Biochemist: This site on a CENP-V/GFA domain-containing protein from leotiomyceta mixes greasy side chains with acidic loops and exposed backbone. How does a nanobody cover the grease while satisfying the polar groups?

The target is: MSSGSCWCGNIKYEFDGDSKHVILCHCLTCQKISGATNTANIPVARDKLTVTSGSPKSHTEKHEDGFNLTKFFCGDCGTTLYKQADADMFATVSLVQAGTLDGPAKDKISQPSAELNVKVRQPWLAEVGAAAQKQGFV

The starting nanobody, numbered sequentially along its chain, is: EVQLVESGGGLVQPGRSLTLSCAASGFLSEFSPVGWYRQAPGKQRELVAAIIYGLIVYADSVKGRFTISRDNAKNSIYLQMNSLRPEDTALYYCAAGVNRGSELEIYWGQGTQVTVSS

The two are predicted to dock like this:
């Protein structure tokens, strides 16, 4: 059982799942959502992710690649906790923002398996280890 | 650019098993999401099972009975269906996602019919 929370602690979540992948996404939307150069995402089945405290707000906008993306965030401190895409098979998962993990799960975030949308990666960032380098989301 | 061809459907009695296969022509990466959907008469198409970034997801109605797998070397996707029930009767579609430039594009097969009845 992994858990996480927003910066102020008002929203807490848990998930029961063995995600073997951490996925870095460099897309322009992820840059805006994070206020950084990318997001680190842990895919989790939607029915295995539970908000245990508080109620996140959501914002939905069309991604530059045509699908709708919803971020779920704390209305008090602004931390984005997870994202959901409505593109077909992706509608079955939530993308937990790895930086919001707490406790042992935070210390065990694995090296990324893939980097997505690498065409817009900041040029001063090197490729991460043996991670697959993808021009798009797959 | 990708074509998907399902096979393995048919008429079976309740409690029996079937294996569906989906052969892809064209490139699928190991990160291409793949899945099986089904549509019964008068109902909306629903997800049965998918593999997304290595995560396997099943609809609640098939958990413990169905198993999705993929063989990247053969560019194929499979659905093992055990303990079939009449409510599993549907047209089953294979789906796969690929990059078209930076955009995600989903390709669909034409479907294979599974009918479960006495």
């Amino acid at each position: 059982m992994s858990s996480g929370s927003c910066w102020c602690g008002n929203i807490k979540y848990e998930f029961d799942g063995d995600s073997k992948h951490v996925i870095l996404c460099h897309c322009l939307t992820c840059q805006k959502i994070s206020g950084a150069t990318n997001t680190a995402n842990i895919p989790v089945a939607r029915d295995k992710l539970t908000v245990t405290s508080g109620s996140p707000k959501s914002h939905t906008e069309k991604h530059e690649d045509g699908f709708n993306l919803t971020k779920f965030f704390c209305g008090d401190c602004g931390t984005t906790l997870y994202k959901q895409a409505d593109a077909d098979m992706f509608a079955t998962v939530s993308l937990v923002q790895a930086g919001t993990l707490d406790g042992p799960a935070k210390d065990k975030i694995s090296q990324p398996s893939a980097e997505l949308n690498v065409k817009v990666r900041q040029p001063w960032l090197a490729e991460v280890g043996a991670a697959a380098q993808k021009q798009g989301f797959v | 650019e990708v074509q998907l061809v399902e096979s393995g459907g048919g008429l079976v009695q309740p409690g029996r098993s079937l294996t569906l296969s989906c052969a892809a022509s064209g490139f699928l990466s190991e990160f291409s999401p793949v899945g099986w959907y089904r549509q019964a008469p008068g109902k909306q198409r629903e997800l049965v099972a998918a593999i997304i970034y290595g995560l396997i997801v099943y609809a609640d109605s098939v958990k413990g009975r169905f198993t999705i797998s993929r063989d990247n070397a053969k560019n194929s996707i499979y659905l093992q269906m055990n303990s079939l029930r009449p409510e599993d009767t549907a047209l089953y579609y294979c789906a796969a996602g690929v990059n078209r430039g930076s955009e995600l594009e989903i390709y669909w097969g034409q479907g294979t019919q599974v009918t479960v009845s006495s």

Structural biologist: Every structure and binding outcome here is a computed prediction, not a measurement.

Biochemist: Round one changes the binder's CDR2 with Y53T and V57Q. What happens?

Structural biologist: Predicted binding is far weaker. Y53 originally lies against target I23, P43 and F90 and hydrogen-bonds to the F137 backbone, while V57 touches target T92. The variant cannot be placed reliably, so blaming the lost ring is only an inference.

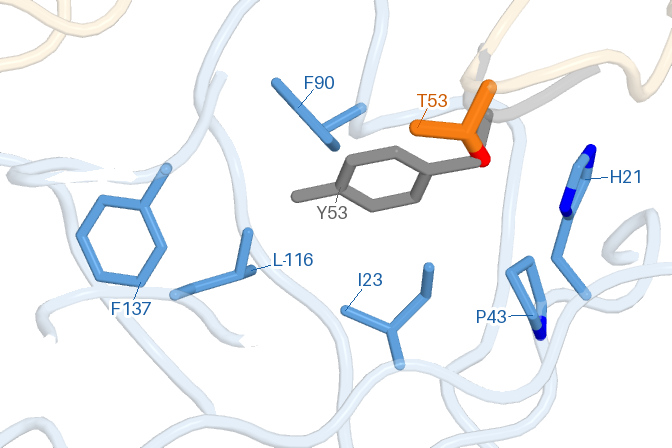
Y53T laid onto the earlier pose near target I23, P43 and F90, with the old side chain gray, the new orange and target residues blue. These views use one predicted model apiece and draw its polar contacts as dashes; some don't hold up in repeat predictions, and the text doesn't count them.

Biochemist: What about Y53H, A95F and S102N, again from the start?

Structural biologist: The calculation strongly disfavors them. Histidine offers a smaller, more polar ring, phenylalanine adds bulk where A95 grazes target M89, and asparagine replaces a serine that hydrogen-bonds to target D65. No dependable arrangement emerges to separate their effects.

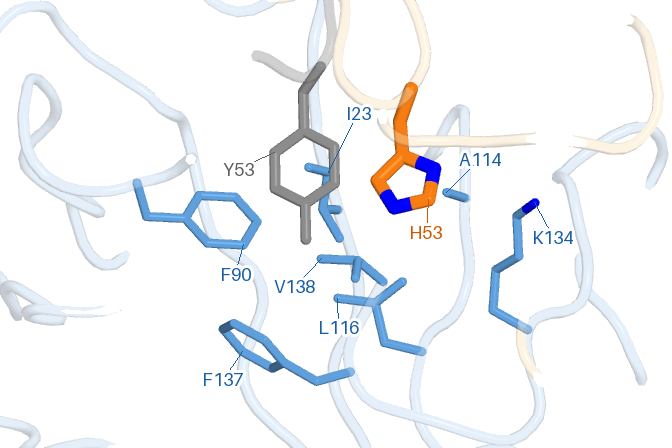
Y53H among target I23, F90 and F137.

Biochemist: And Y53N with V98F?

Structural biologist: That is expected to be a much weaker binder. Asparagine lacks tyrosine's broad face, and V98 only brushes target V138 beforehand. The new contacts are uncertain, and either change could be responsible.

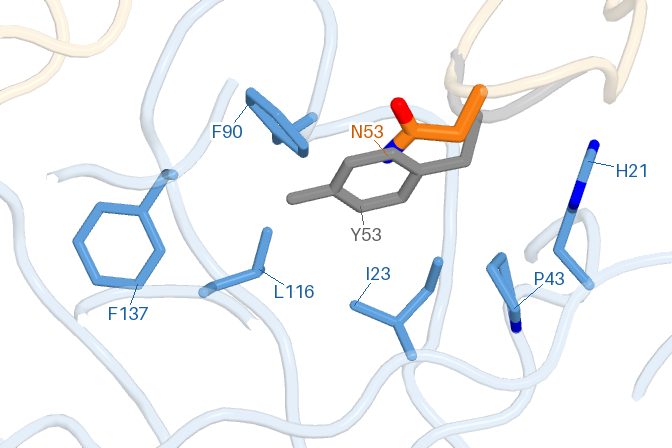
Y53N laid onto the earlier pose beside target I23, P43 and F90.

Biochemist: What does S32N do alone, in CDR1?

Structural biologist: It is predicted to destabilize the complex greatly. Serine skims target V138, and asparagine skims K134 too. However, neighboring binder F31 loses its packing against target S113, A114 and A132. That disturbance probably outweighs new contacts made by binder E30 and Y53. The start remains the running best.

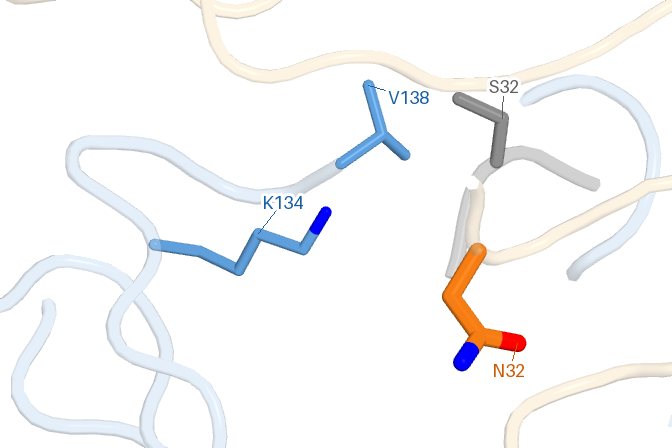
S32N near target K134 and V138.

Biochemist: Round five combines F31Y, G97T and S102R. How does it fare?

Structural biologist: Predicted binding is stronger, and all three carry forward. Y31 keeps the ring against target A114, A132, K134 and V138 and adds a hydrogen bond to the S113 backbone. In CDR3, R102 turns a hydrogen bond with target D65 into a salt bridge, while T97 grazes target D88 and F90 as well as glycine's neighbors, M89 and V138. No single change can claim the gain.

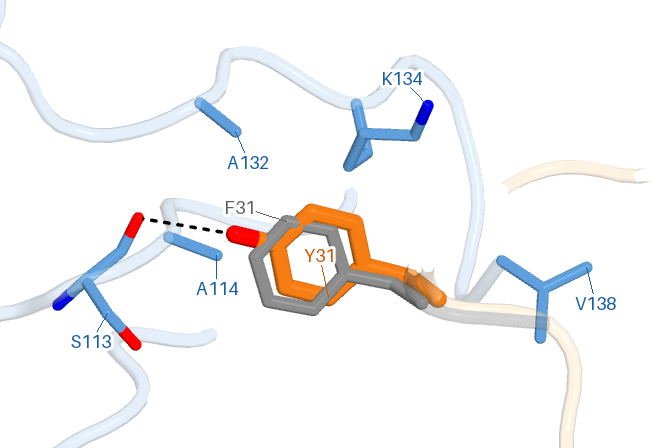
F31Y with target S113, A114, A132, K134 and V138.

Biochemist: On that design, what do I52V and N99Q do?

Structural biologist: The calculation favors the pair, giving a new running best. V52 reaches the same hydrophobic target residues as isoleucine, M89, F90 and V93, with less bulk. The longer Q99 trades contacts with target V138 for packing against G136 and a hydrogen bond to the F137 backbone. Either adjustment might help.

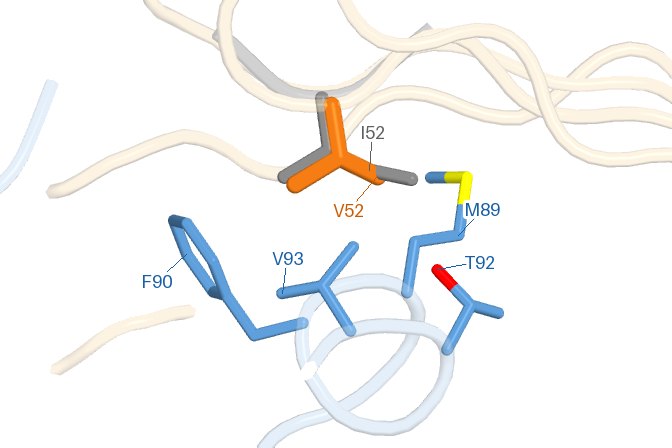
I52V beside target M89, F90 and V93.

Biochemist: How about V52G, L55M and E105N?

Structural biologist: They are predicted to destabilize the complex severely. Glycine removes the side chain facing target M89, F90 and V93, and flexible methionine replaces a leucine resting on target P43, V44, A45 and V93. E105 hardly meets target D88. Lost hydrophobic packing is plausible, but the variant has no trustworthy placement.

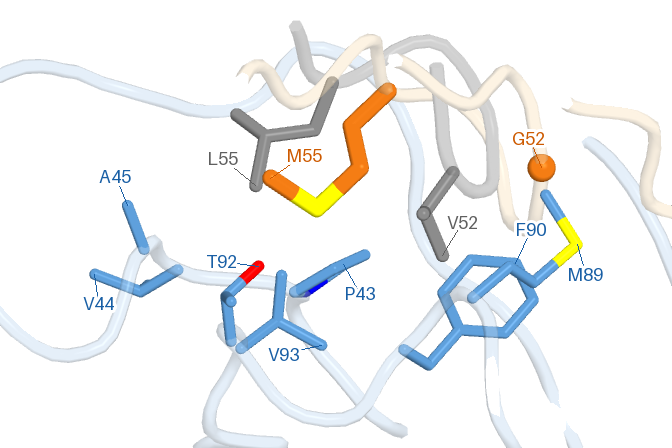
L55M and V52G near target P43, A45, M89, F90 and V93.

Biochemist: Round eight brings Y31H, L55D and L104P. What follows?

Structural biologist: A far weaker binder is expected. H31 retains target A114 and K134 but loses A132, V138 and the S113 hydrogen bond. P104 keeps target F90 but gives up F67 and F137. D55 gains a salt bridge to target K48 and a hydrogen bond to the A45 backbone, yet leaves V93. Those polar gains apparently cannot repay the lost nonpolar contact.

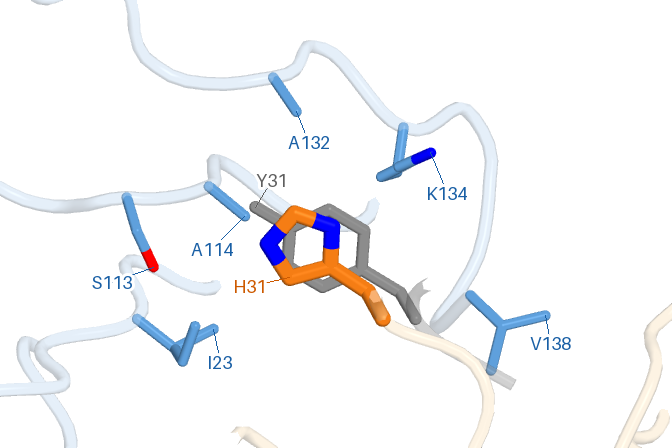
Y31H with target S113, A114, A132 and K134.

Biochemist: And V52L, V57N and R102V?

Structural biologist: This set is heavily disfavored by the calculation. L52 loses target M89, perhaps because leucine branches farther from the backbone than valine or isoleucine. Polar N57 only skims target T92, where valine sits snugly. V102 forfeits the salt bridge to target D65 and a hydrogen bond to the E64 backbone. This round cannot say which loss matters.

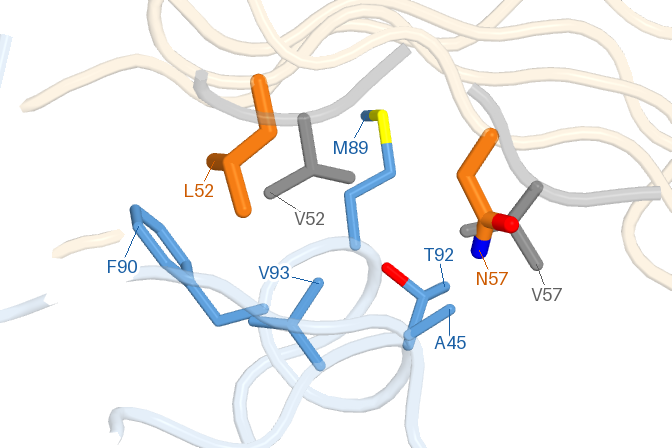
V52L and V57N near target A45, M89, F90 and T92.

Biochemist: What does R102G do by itself?

Structural biologist: Predicted binding is essentially unchanged, and the running best keeps arginine. Glycine surrenders the bonds to target E64 and D65, while binder Q99 leaves target G136 and hydrogen-bonds to D65. The salt bridge looks dispensable, perhaps because glutamine compensates or because water competes for those charges.

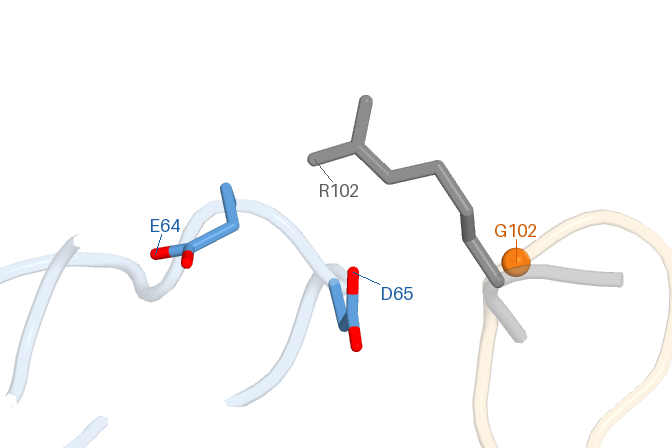
R102G beside target E64 and D65.

Biochemist: And L55V alone?

Structural biologist: It is predicted to stabilize the complex, so it joins the running best. Valine lets go of target V44 but keeps P43, A45 and V93, and binder V57 now settles against target A45. A shorter hydrophobic side chain may let this part of CDR2 sit closer.

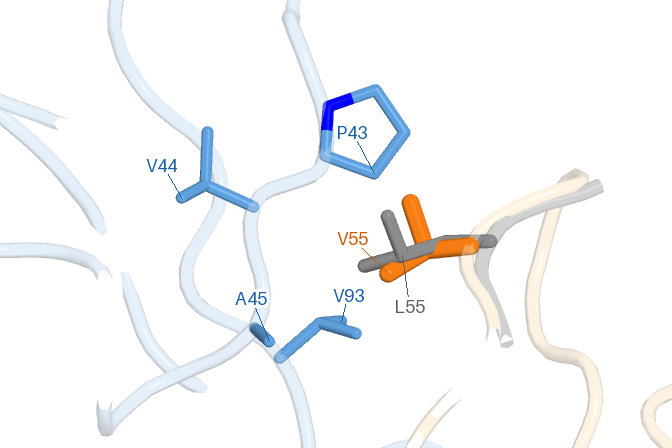
L55V with target P43, V44, A45 and V93.

Biochemist: Round twelve pairs G35F with Y53D. What is the result?

Structural biologist: Predicted binding is much weaker. Aspartate puts a charge where tyrosine covers hydrophobic target I23, P43, F90 and L116, and burying it would be costly. Phenylalanine might crowd the spot where G35 approaches target M89. Both are inferences, since the variant's position is unresolved.

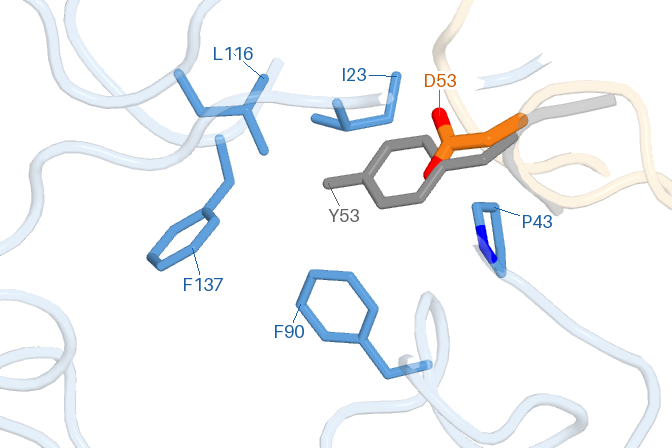
Y53D among target I23, P43, F90, L116 and F137.

Biochemist: What about P33I and L104V?

Structural biologist: The calculation disfavors them by a wide margin. I33 keeps proline's contacts with target M89 and F90 and adds V138, but binder Y31 loses that same V138. The shorter V104 holds target F137 while losing F67 and F90, and binder V52 also leaves target F90. Poorer coverage of these aromatic rings may explain the result.

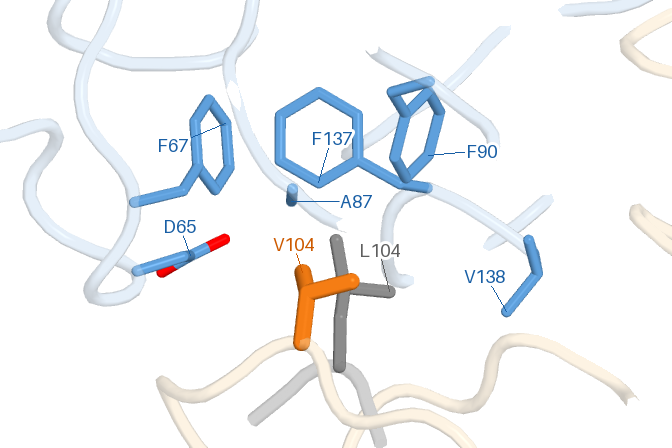
L104V near target F67, F90 and F137.

Biochemist: How does Y31W compare?

Structural biologist: It is expected to bind about equally well, so tyrosine stays. Tryptophan loses the hydrogen bond to the target S113 backbone, but rests against S113 and H21 while retaining tyrosine's other partners. Broader packing seems to offset the lost bond.

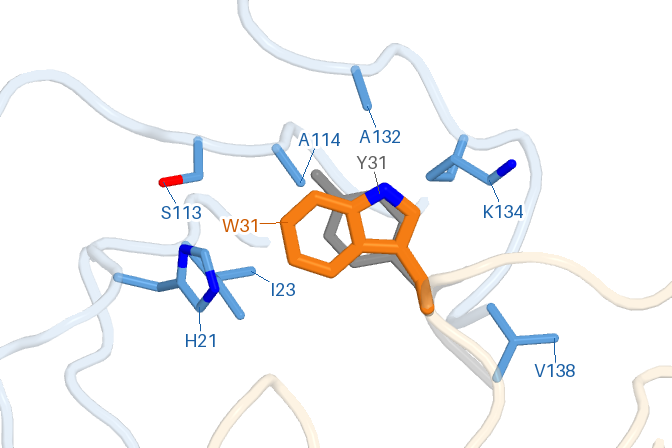
Y31W with target H21, S113, A114 and K134.

Biochemist: And S29E, G54L and I106W?

Structural biologist: Predicted binding is weaker, and none is kept. E29 exchanges serine's hydrogen bond to target K134 for contact with V138, although binder E30 gains a salt bridge to that lysine. L54 newly reaches target H21, and W106 meets target D88 as isoleucine does. Meanwhile binder Y31 loses its hold on target S113 and A132, and binder L104 leaves target F137. These indirect losses may outweigh the additions.

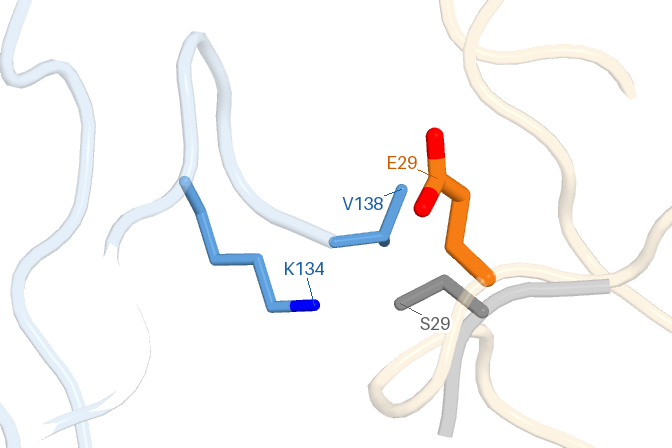
S29E beside target K134 and V138.

Biochemist: Which design is best overall?

Structural biologist: The one carrying F31Y, I52V, L55V, G97T, N99Q and S102R. Its interface is confidently modelled, and its predicted binding is far stronger than the start's.

Its sequence is: EVQLVESGGGLVQPGRSLTLSCAASGFLSEYSPVGWYRQAPGKQRELVAAIVYGVIVYADSVKGRFTISRDNAKNSIYLQMNSLRPEDTALYYCAATVQRGRELEIYWGQGTQVTVSS

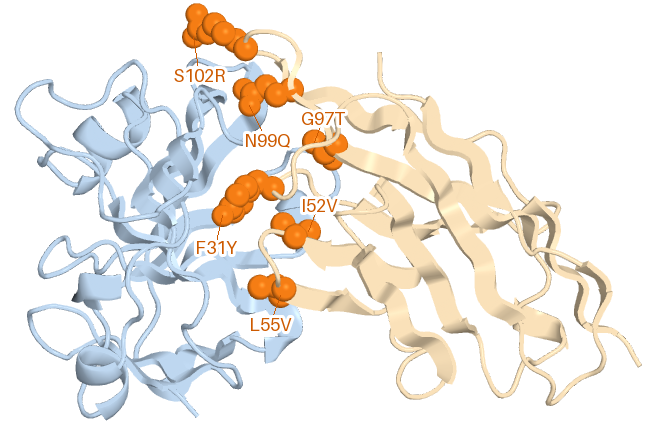
The whole final complex, with the target pale blue, the binder pale orange and side chains that differ from the start as orange spheres.

Biochemist: So what does this target want from a binder?

Structural biologist: The predictions favor closely fitted hydrophobic coverage. Binder P33, Y37, A50 and V52 gather around target M89, while compact valines at binder 55 and 57 cover target P43, A45, T92 and V93. Binder L104 has the reach for target F67, F90 and F137. Binder Y53 combines ring packing with a backbone hydrogen bond, and every variant replacing it is strongly disfavored, though always alongside other changes.

At binder 31, they favor a large aromatic ring, with tyrosine and tryptophan about equal. Polar S29, T97 and Q99 on the binder supply hydrogen bonds, while the charge at 102 appears optional. They argue against asparagine at 32 and, less certainly because those changes come in groups, against shortening 104, putting glycine or leucine at 52, or making 55 and 57 polar.